# Nanobody variants against a DUF2513 protein

The target is a DUF2513 domain-containing protein from Eubacteriales.

Target sequence: MKLNKDCVRDVLLYLEEHLGYDDRLDASSIKIEPYTYEEILYTISLLSEAGYIKTIPIRNLSAATSYFVVSILMPGHDLLDNIRDNTVWTKTKKTASKFTSVSLNILSSVASNVLSTMLLNPPTV

Starting nanobody binder, numbered sequentially along the chain: QVQLQESGGGTVQPGGSLKLSCSAAPEPGFSIFAMGWFRQAPGQEREFVAGITFRADKTYYADSVKGRFTISRDNAMNAVYLQMNSVKAEDTAVYYCAAATIGGRVRDENDYKYWGQGTQVTVSS

A model of the two together, with the target as the first chain:
């Protein structure tokens, strides 16, 4: 399954809104149109593996992947803060589209560079 | 952080047509995930009518309005339209425009953070 960049941003925004301090969220309860259950869980698994969010596995008898999302980690907050702005996000996606695929770490670096460039060279009009 | 401005409400005869409009003015850096129309008749709970996602232009309808109502948006503007055709007495209600800036469920009013003031639609026989 290929990483969907928009799903990454949408999941992080969702977690920021719905995940309280000292709380945890069942990843299977996250519903964001138009993403499938598998696409959302795949995004969460990659964010967790890359160290952007913290998860705890839910042990059960089914083959379905189950997690609690516990927190957004500092790298996840940094990424979200860089891509929250729609102008930054649009440029980040455009820059990343120059490649067949990019890792989460490369996406994060691109976003940070886009934001820094815009802060140093703000639009004249 | 998103200002909504509704227009187009009024009185219409049964079988007639009416077009509602809602424009959204998000603050800089905010983007709209979805917009929807909800309605509330006197003595009833507010119910979903129609919604549209902004990234994919995917449309959603309540069963009671399928085939009669059409939601659309202007790609250049953050505006949505509700074309109401073949209206019935039961369509009489206050119609609310709503917007979400975070991904979620298009049919669920609890996933919409920003709401218009409402516009009255009256189907008079």
């Amino acid at each position: 399954m290929k990483l969907n960049k928009d799903c990454v941003r949408d999941v992080l925004l969702y977690l920021e809104e719905h995940l309280g301090y000292d709380d945890r969220l069942d990843a299977s309860s996250i519903k964001i149109e138009p993403y499938t259950y598998e696409e959302i869980l795949y995004t969460i698994s990659l964010l967790s593996e890359a160290g952007y969010i913290k998860t705890i596995p839910i042990r059960n008898l089914s083959a379905a992947t189950s997690y609690f999302v516990v927190s957004i980690l500092m790298p996840g907050h940094d990424l979200l803060d860089n891509i929250r702005d729609n102008t930054v996000w649009t440029k980040t996606k455009k820059t990343a589209s120059k490649f067949t695929s990019v890792s989460l770490n490369i996406l994060s670096s691109v976003a940070s560079n886009v934001l820094s460039t815009m802060l140093l060279n703000p639009p004249t009009v | 952080q998103v200002q909504l401005q509704e227009s187009g409400g009024g009185t219409v005869q049964p079988g007639g047509s009416l077009k509602l409009s809602c424009s959204a003015a998000p603050e800089p850096g905010f983007s709209i995930f979805a917009m929807g129309w909800f309605r509330q008749a006197p003595g009833q709970e507010r119910e979903f009518v129609a919604g549209i996602t902004f990234r994919a232009d995917k449309t959603y309808y309540a069963d009671s309005v399928k085939g009669r109502f059409t939601i659309s948006r202007d790609n250049a503007m953050n505006a949505v339209y509700l074309q109401m055709n073949s209206v019935k007495a039961e369509d009489t209600a206050v119609y609310y425009c709503a917007a979400a800036t975070i991904g979620g469920r298009v049919r669920d009013e609890n996933d919409y953070k920003y709401w218009g003031q409402g516009t009255q639609v009256t189907v008079s026989s």

All structures and binding changes described here are computer predictions, with no laboratory measurement behind them.

## 1. Positions 29 and 55

Q: The binder's G29, in CDR1, forms a backbone hydrogen bond with target N86. Its R55, in CDR2, makes salt bridges with target D6 and D10 and hydrogen-bonds to Y35, but lies near the positive R9 and K93. What follows from G to H at position 29 and R to N at position 55?

A: The pair is predicted to strengthen binding and becomes the baseline. H29 only grazes target R84, while N55 rests against D6 and hydrogen-bonds to D10 and Y35. Elsewhere, binder S31, F33 and I102 gain contacts with target R9, D10 and Y14, respectively, and F33 leaves E33. A neutral side chain at 55 may suit this patch of mixed charge, though neither substitution is tested alone.

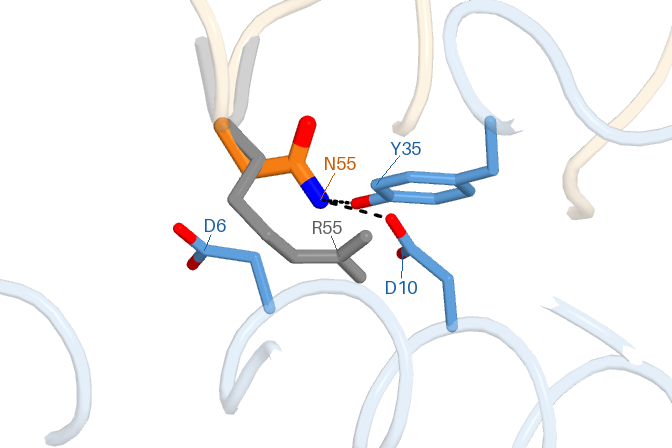
R to N at position 55 near target D6, D10 and Y35, with the old binder overlaid on the new pose, the old side chain gray, the new one orange and target residues blue. These views use one predicted model apiece and draw its polar contacts as dashes; only those that persist from model to model count as bonds in the text.

## 2. Positions 33 and 105

Q: Binder F33, in CDR1, lies against target D10 and I32, and R105, in CDR3, touches target K31. What about F to H at position 33 and R to Y at position 105?

A: Predicted binding stays about the same, so the baseline stands. H33 hydrogen-bonds to the backbone of target E33, and Y105 contacts K31 and E33. Binder G104 loses its backbone bond to E33, so gains and losses may cancel.

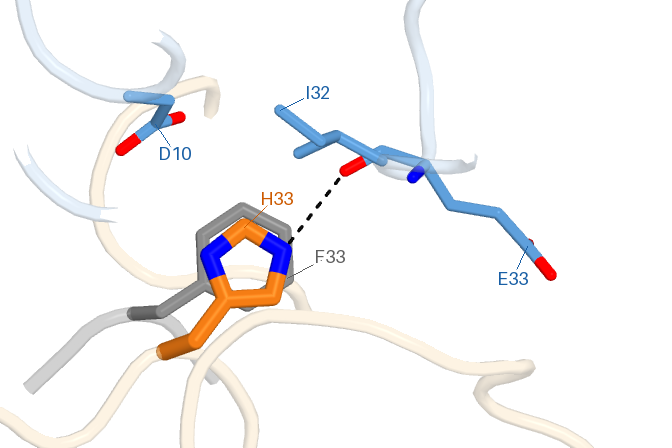
F to H at position 33, beside target D10, I32 and E33.

## 3. Positions 54 and 113

Q: Neither binder F54, in CDR2, nor K113, in CDR3, touches the target consistently. How does the variant with F to N at position 54 and K to L at position 113 fare?

A: It is predicted to weaken binding greatly and is dropped. The model cannot place it reliably. Direct contacts do not explain this, but one of these residues may support the shape of a loop.

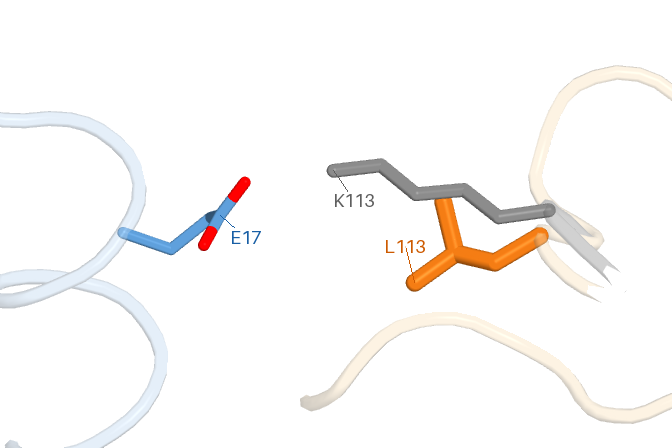
K to L at position 113, overlaid on the baseline pose with target E17.

## 4. Positions 32 and 55

Q: Binder I32, in CDR1, brushes target N86, while N55 contacts target D6, D10 and Y35. What comes of I to W at position 32 and N to H at position 55?

A: The baseline stays, because these substitutions are predicted to weaken binding sharply. No dependable complex emerges. Both add bulky rings, which could crowd the interface or disturb the hydrogen bonds at 55.

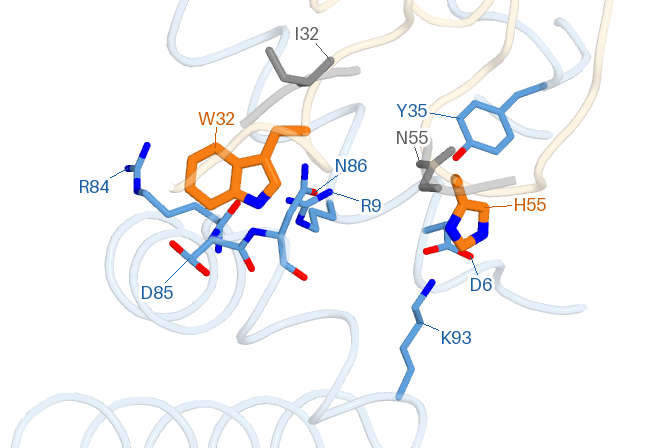
N to H at position 55 and I to W at position 32, overlaid on the baseline pose near target D6, Y35 and N86.

## 5. Positions 55 and 103

Q: Binder N55 hydrogen-bonds to target D10 and Y35, and G103, in CDR3, skims target Y14, K31 and I32. What is the effect of N to K at position 55 and G to H at position 103?

A: This variant is predicted to weaken binding severely and is set aside. Its placement is uncertain. Lysine brings positive charge back toward target R9 and K93, and histidine may not fit where glycine sits.

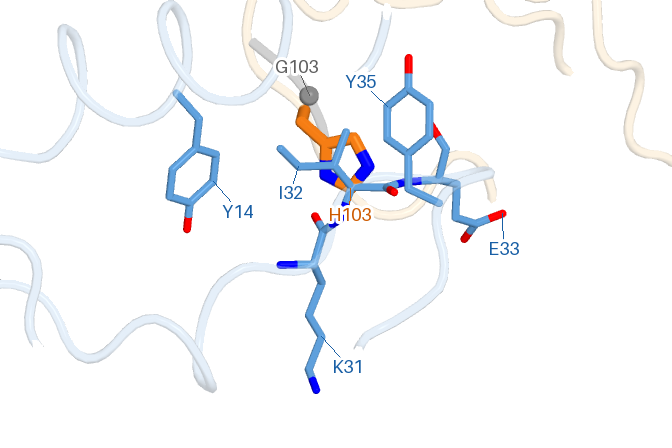
G to H at position 103, overlaid on the baseline pose near target Y14, K31 and I32.

## 6. Positions 55 and 58

Q: Binder N55 sits against target D6 and bonds to D10 and Y35, while K58, also in CDR2, just reaches target P34. What happens with N to S at position 55 and K to A at position 58?

A: Together they are predicted to strengthen binding greatly, and both enter the baseline. S55 still touches target D6, hydrogen-bonds to R9 and D10, and makes backbone-mediated bonds with W89 and K93. A58 settles against P34. Binder F54, A56 and framework N75 now meet target N86, D6 and T90, respectively, although S31 loses its bond to R9. Shorter side chains probably let CDR2 sit closer, but their separate contributions are unknown.

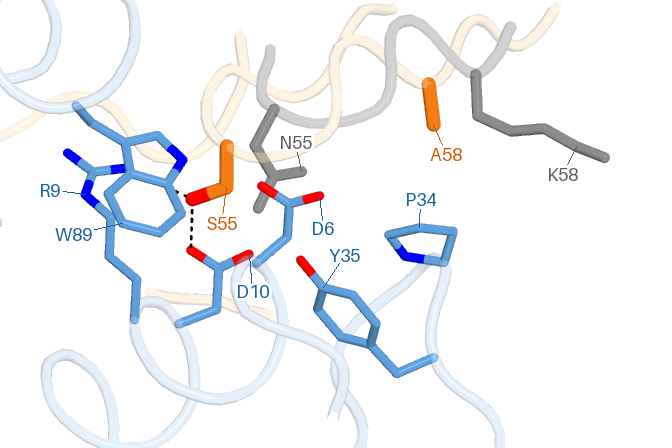
N to S at position 55 and K to A at position 58, with target D6, R9, D10, P34 and W89.

## 7. Positions 31 and 55

Q: Binder S31, in CDR1, hydrogen-bonds to the backbone of target R84, and S55 bonds to target R9, D10, W89 and K93. What do S to T at position 31 and S to R at position 55 do?

A: They are predicted to weaken binding substantially and are not kept. The model finds no convincing arrangement. Arginine has a place in the starting complex, but may be too long and too positive for the closer fit around serine. Threonine's part is unresolved.

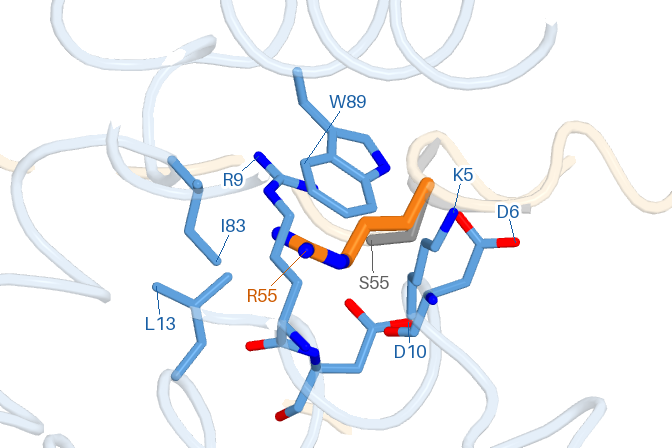
S to R at position 55, overlaid on the baseline pose near target D6, R9, D10 and W89.

## 8. Positions 56 and 102

Q: Binder A56, in CDR2, nestles against target D6 and P34, and I102, in CDR3, against target Y14 and E17. How about A to I at position 56 and I to A at position 102?

A: The swap is predicted to weaken binding markedly, leaving the baseline in place. The binder's position becomes unclear. Isoleucine may overfill the space at 56, while alanine likely gives up nonpolar contact at 102.

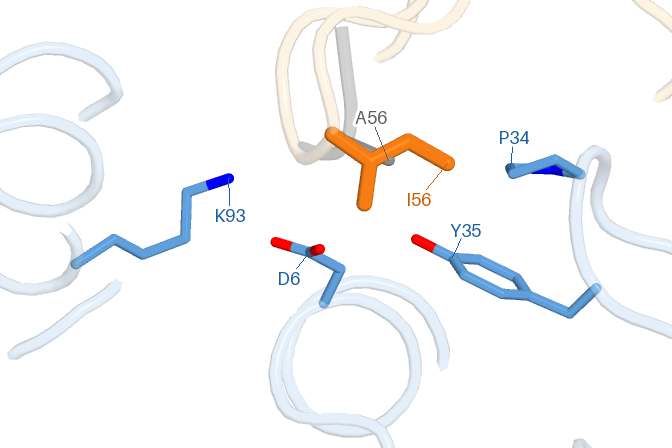
A to I at position 56, overlaid on the baseline pose near target D6 and P34.

## 9. Positions 54 and 55

Q: Binder F54 leans on target N86, and S55 hydrogen-bonds to target R9 and D10. What results from F to A at position 54 and S to A at position 55?

A: This variant is discarded, as it is predicted to weaken binding greatly. No trustworthy pose is found. Losing the ring or the hydroxyl could be responsible, which suggests that making CDR2 smaller is not enough in itself.

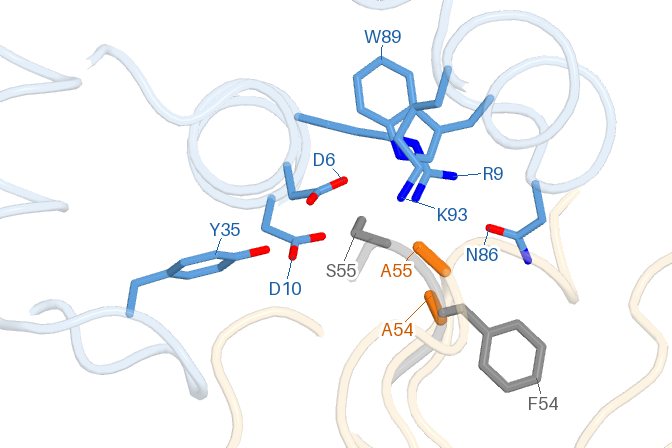
F to A at position 54 and S to A at position 55, overlaid on the baseline pose near target R9, D10 and N86.

## 10. Positions 32 and 33

Q: Binder I32 has a backbone-mediated hydrogen bond with target N86, and F33 contacts target D10 and I32. Where do I to V at position 32 and F to Y at position 33 lead?

A: Though chemically modest, they are predicted to weaken binding severely and are left behind. The complex is poorly defined. Tyrosine's hydroxyl may lack room, or valine may support CDR1 less well.

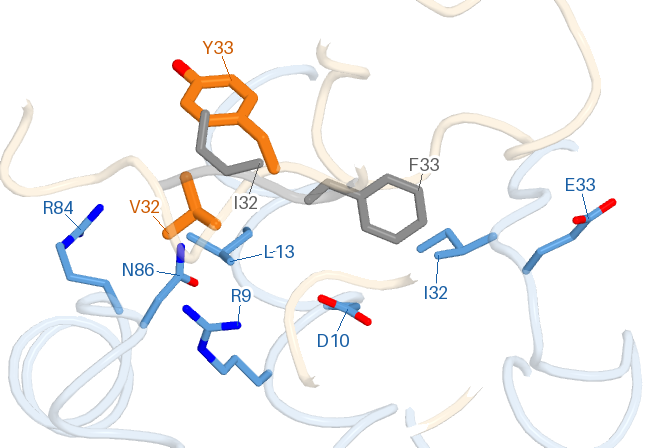
I to V at position 32 and F to Y at position 33, overlaid on the baseline pose near target D10, I32 and N86.

## 11. Positions 33 and 105

Q: Binder F33 rests on target D10 and I32, while R105 touches target E33 and lies near the similarly charged K31. What about F to V at position 33 and R to Y at position 105?

A: Predicted binding is essentially unchanged, and the baseline is retained. V33 has only glancing contact with target D10 and L13, Y105 lies against K31 and E33, and binder I102 reaches target H18. The ring at 33 seems dispensable here, though relief of repulsion at 105 could mask a cost.

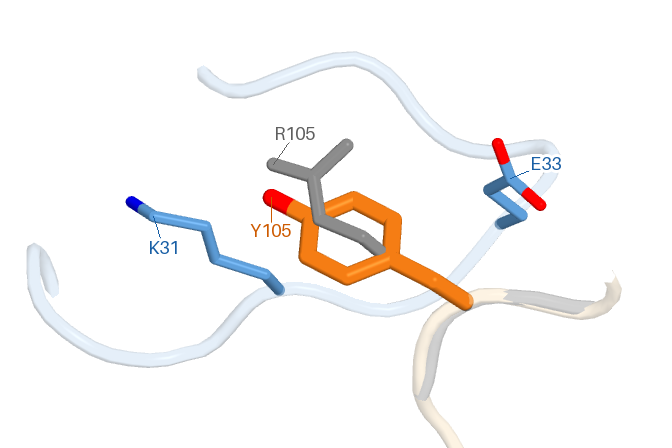
R to Y at position 105, beside target K31 and E33.

## 12. Positions 103 and 106

Q: In CDR3, binder G103 lightly touches target Y14, K31 and I32, and V106 has a backbone-mediated bond with target E33. What follows from G to L at position 103 and V to H at position 106?

A: The pair is predicted to weaken binding sharply and is not adopted. The model is unsure how it docks. As in variant 5, a side chain at 103 may obstruct the loop's approach, but each case includes another substitution.

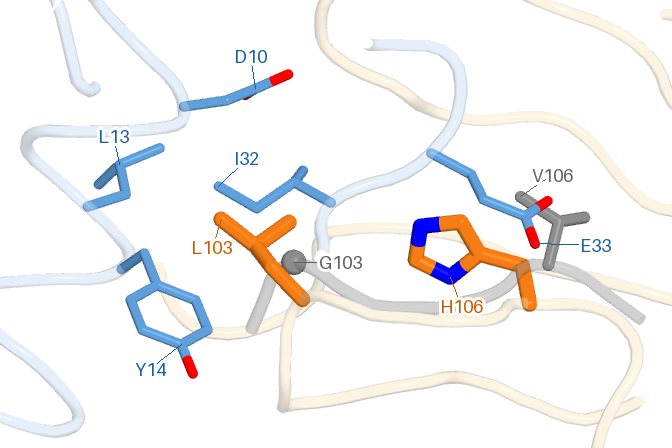
G to L at position 103 and V to H at position 106, with target Y14, I32 and E33.

## 13. Positions 29 and 105

Q: Binder H29 now has no consistent target contact, and R105 sits by target K31 and E33. What comes of H to G at position 29 and R to S at position 105?

A: There is little change in predicted binding, so the baseline keeps H29 and R105. G29 brushes target R84, and S105 hydrogen-bonds to E33. Both positions appear tolerant, hinting that position 55 matters more than 29 in variant 1.

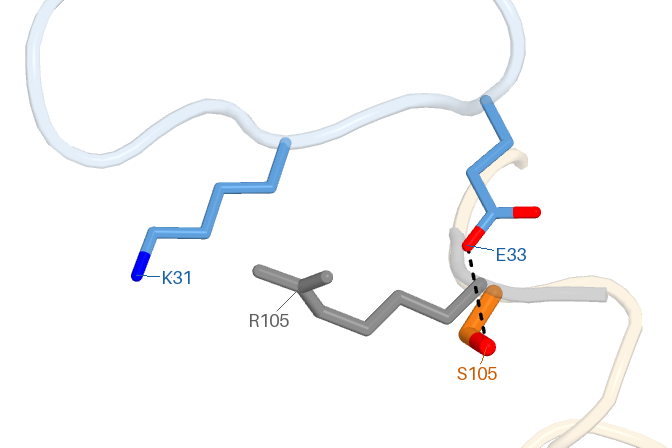
R to S at position 105, beside target K31 and E33.

## 14. Positions 32 and 104

Q: Binder I32 hydrogen-bonds with target N86, and G104, in CDR3, pairs backbone to backbone with target E33. How do I to L at position 32 and G to Y at position 104 fare?

A: They are predicted to weaken binding substantially, and the baseline holds. No reliable binding mode appears. Tyrosine may disfavor a backbone shape that glycine allows, or leucine may shift CDR1.

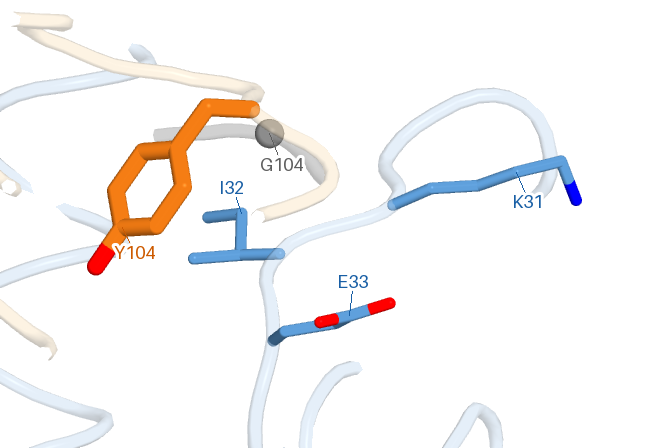
G to Y at position 104, overlaid on the baseline pose near target K31, I32 and E33.

## 15. Positions 55 and 104

Q: Binder S55 bonds to target R9, D10, W89 and K93, and G104 to the backbone of target E33. What happens with S to T at position 55 and G to P at position 104?

A: Predicted to weaken binding greatly, this variant is also dropped. Its orientation on the target is unresolved. Proline stiffens the loop and lacks a backbone NH, while threonine's extra methyl may crowd position 55.

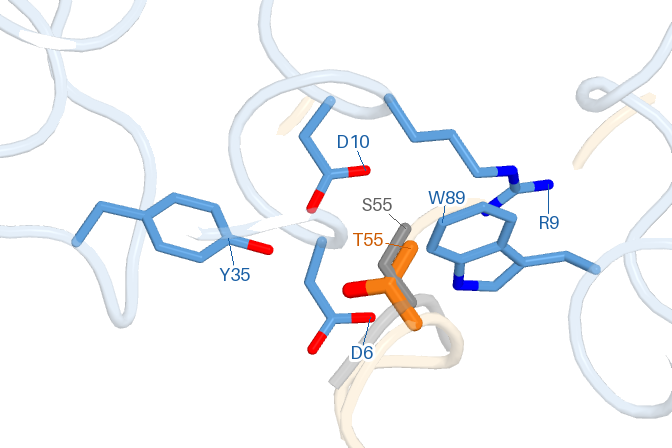
S to T at position 55, overlaid on the baseline pose near target D6, R9, D10 and W89.

## 16. Positions 33 and 60

Q: Binder F33 contacts target D10 and I32, and Y60, in CDR2, lies against target E33. What is the effect of F to L at position 33 and Y to R at position 60?

A: The variant is predicted to weaken binding markedly and is not carried forward. L33 touches target L13, and R60 forms a salt bridge with E33. However, binder N75, I102 and R105 lose contact with target T90, Y14 and E33, respectively. The binder may shift at a cost the salt bridge cannot repay. Histidine and valine are tolerated at 33 alongside Y105, which casts suspicion on R60 without isolating it.

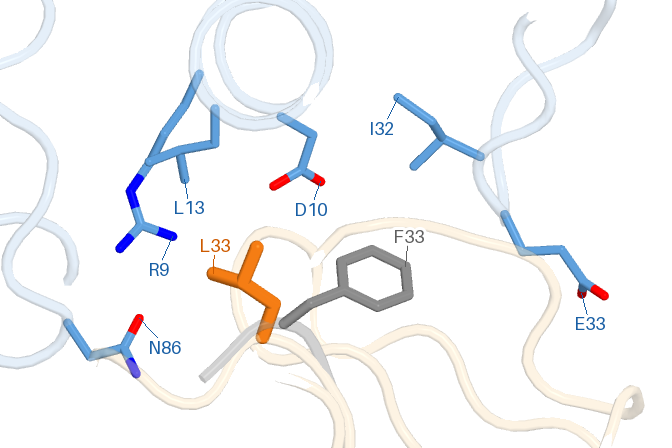
F to L at position 33, near target D10, L13 and I32.

## What does this target want from a binder?

The best design is variant 6, which carries H29, S55 and A58. It is predicted to bind far more strongly than the starting nanobody, with a confidently modelled interface.

Final sequence: QVQLQESGGGTVQPGGSLKLSCSAAPEPHFSIFAMGWFRQAPGQEREFVAGITFSADATYYADSVKGRFTISRDNAMNAVYLQMNSVKAEDTAVYYCAAATIGGRVRDENDYKYWGQGTQVTVSS

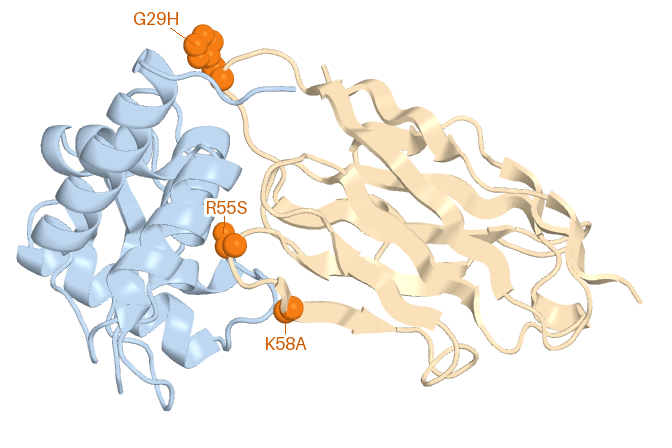
The final complex, with the target pale blue, the binder pale orange and side chains that differ from the start as orange spheres.

The predictions favor a compact CDR2. Binder position 55 appears to want a small, neutral hydrogen-bonding side chain among target D6, R9, D10, W89 and K93, with serine in the best design. Alanines at 56 and 58 fit against target P34, while aromatic F54 and Y60 rest on target N86 and E33.

In CDR3, they favor nonpolar I102 against target Y14 and E17, glycines at 103 and 104, and backbone-mediated bonds from G104 and V106 to target E33. In CDR1, S31 and I32 hold target R84 and N86. Binder positions 29 and 105 seem more permissive, and 33 accepts some replacements.

The predictions argue against bulk or positive charge at 55, replacing the CDR3 glycines, altering binder I32 or F54, and adding a salt bridge at the expense of the surrounding fit. Because all substitutions come in pairs, these preferences remain inferences.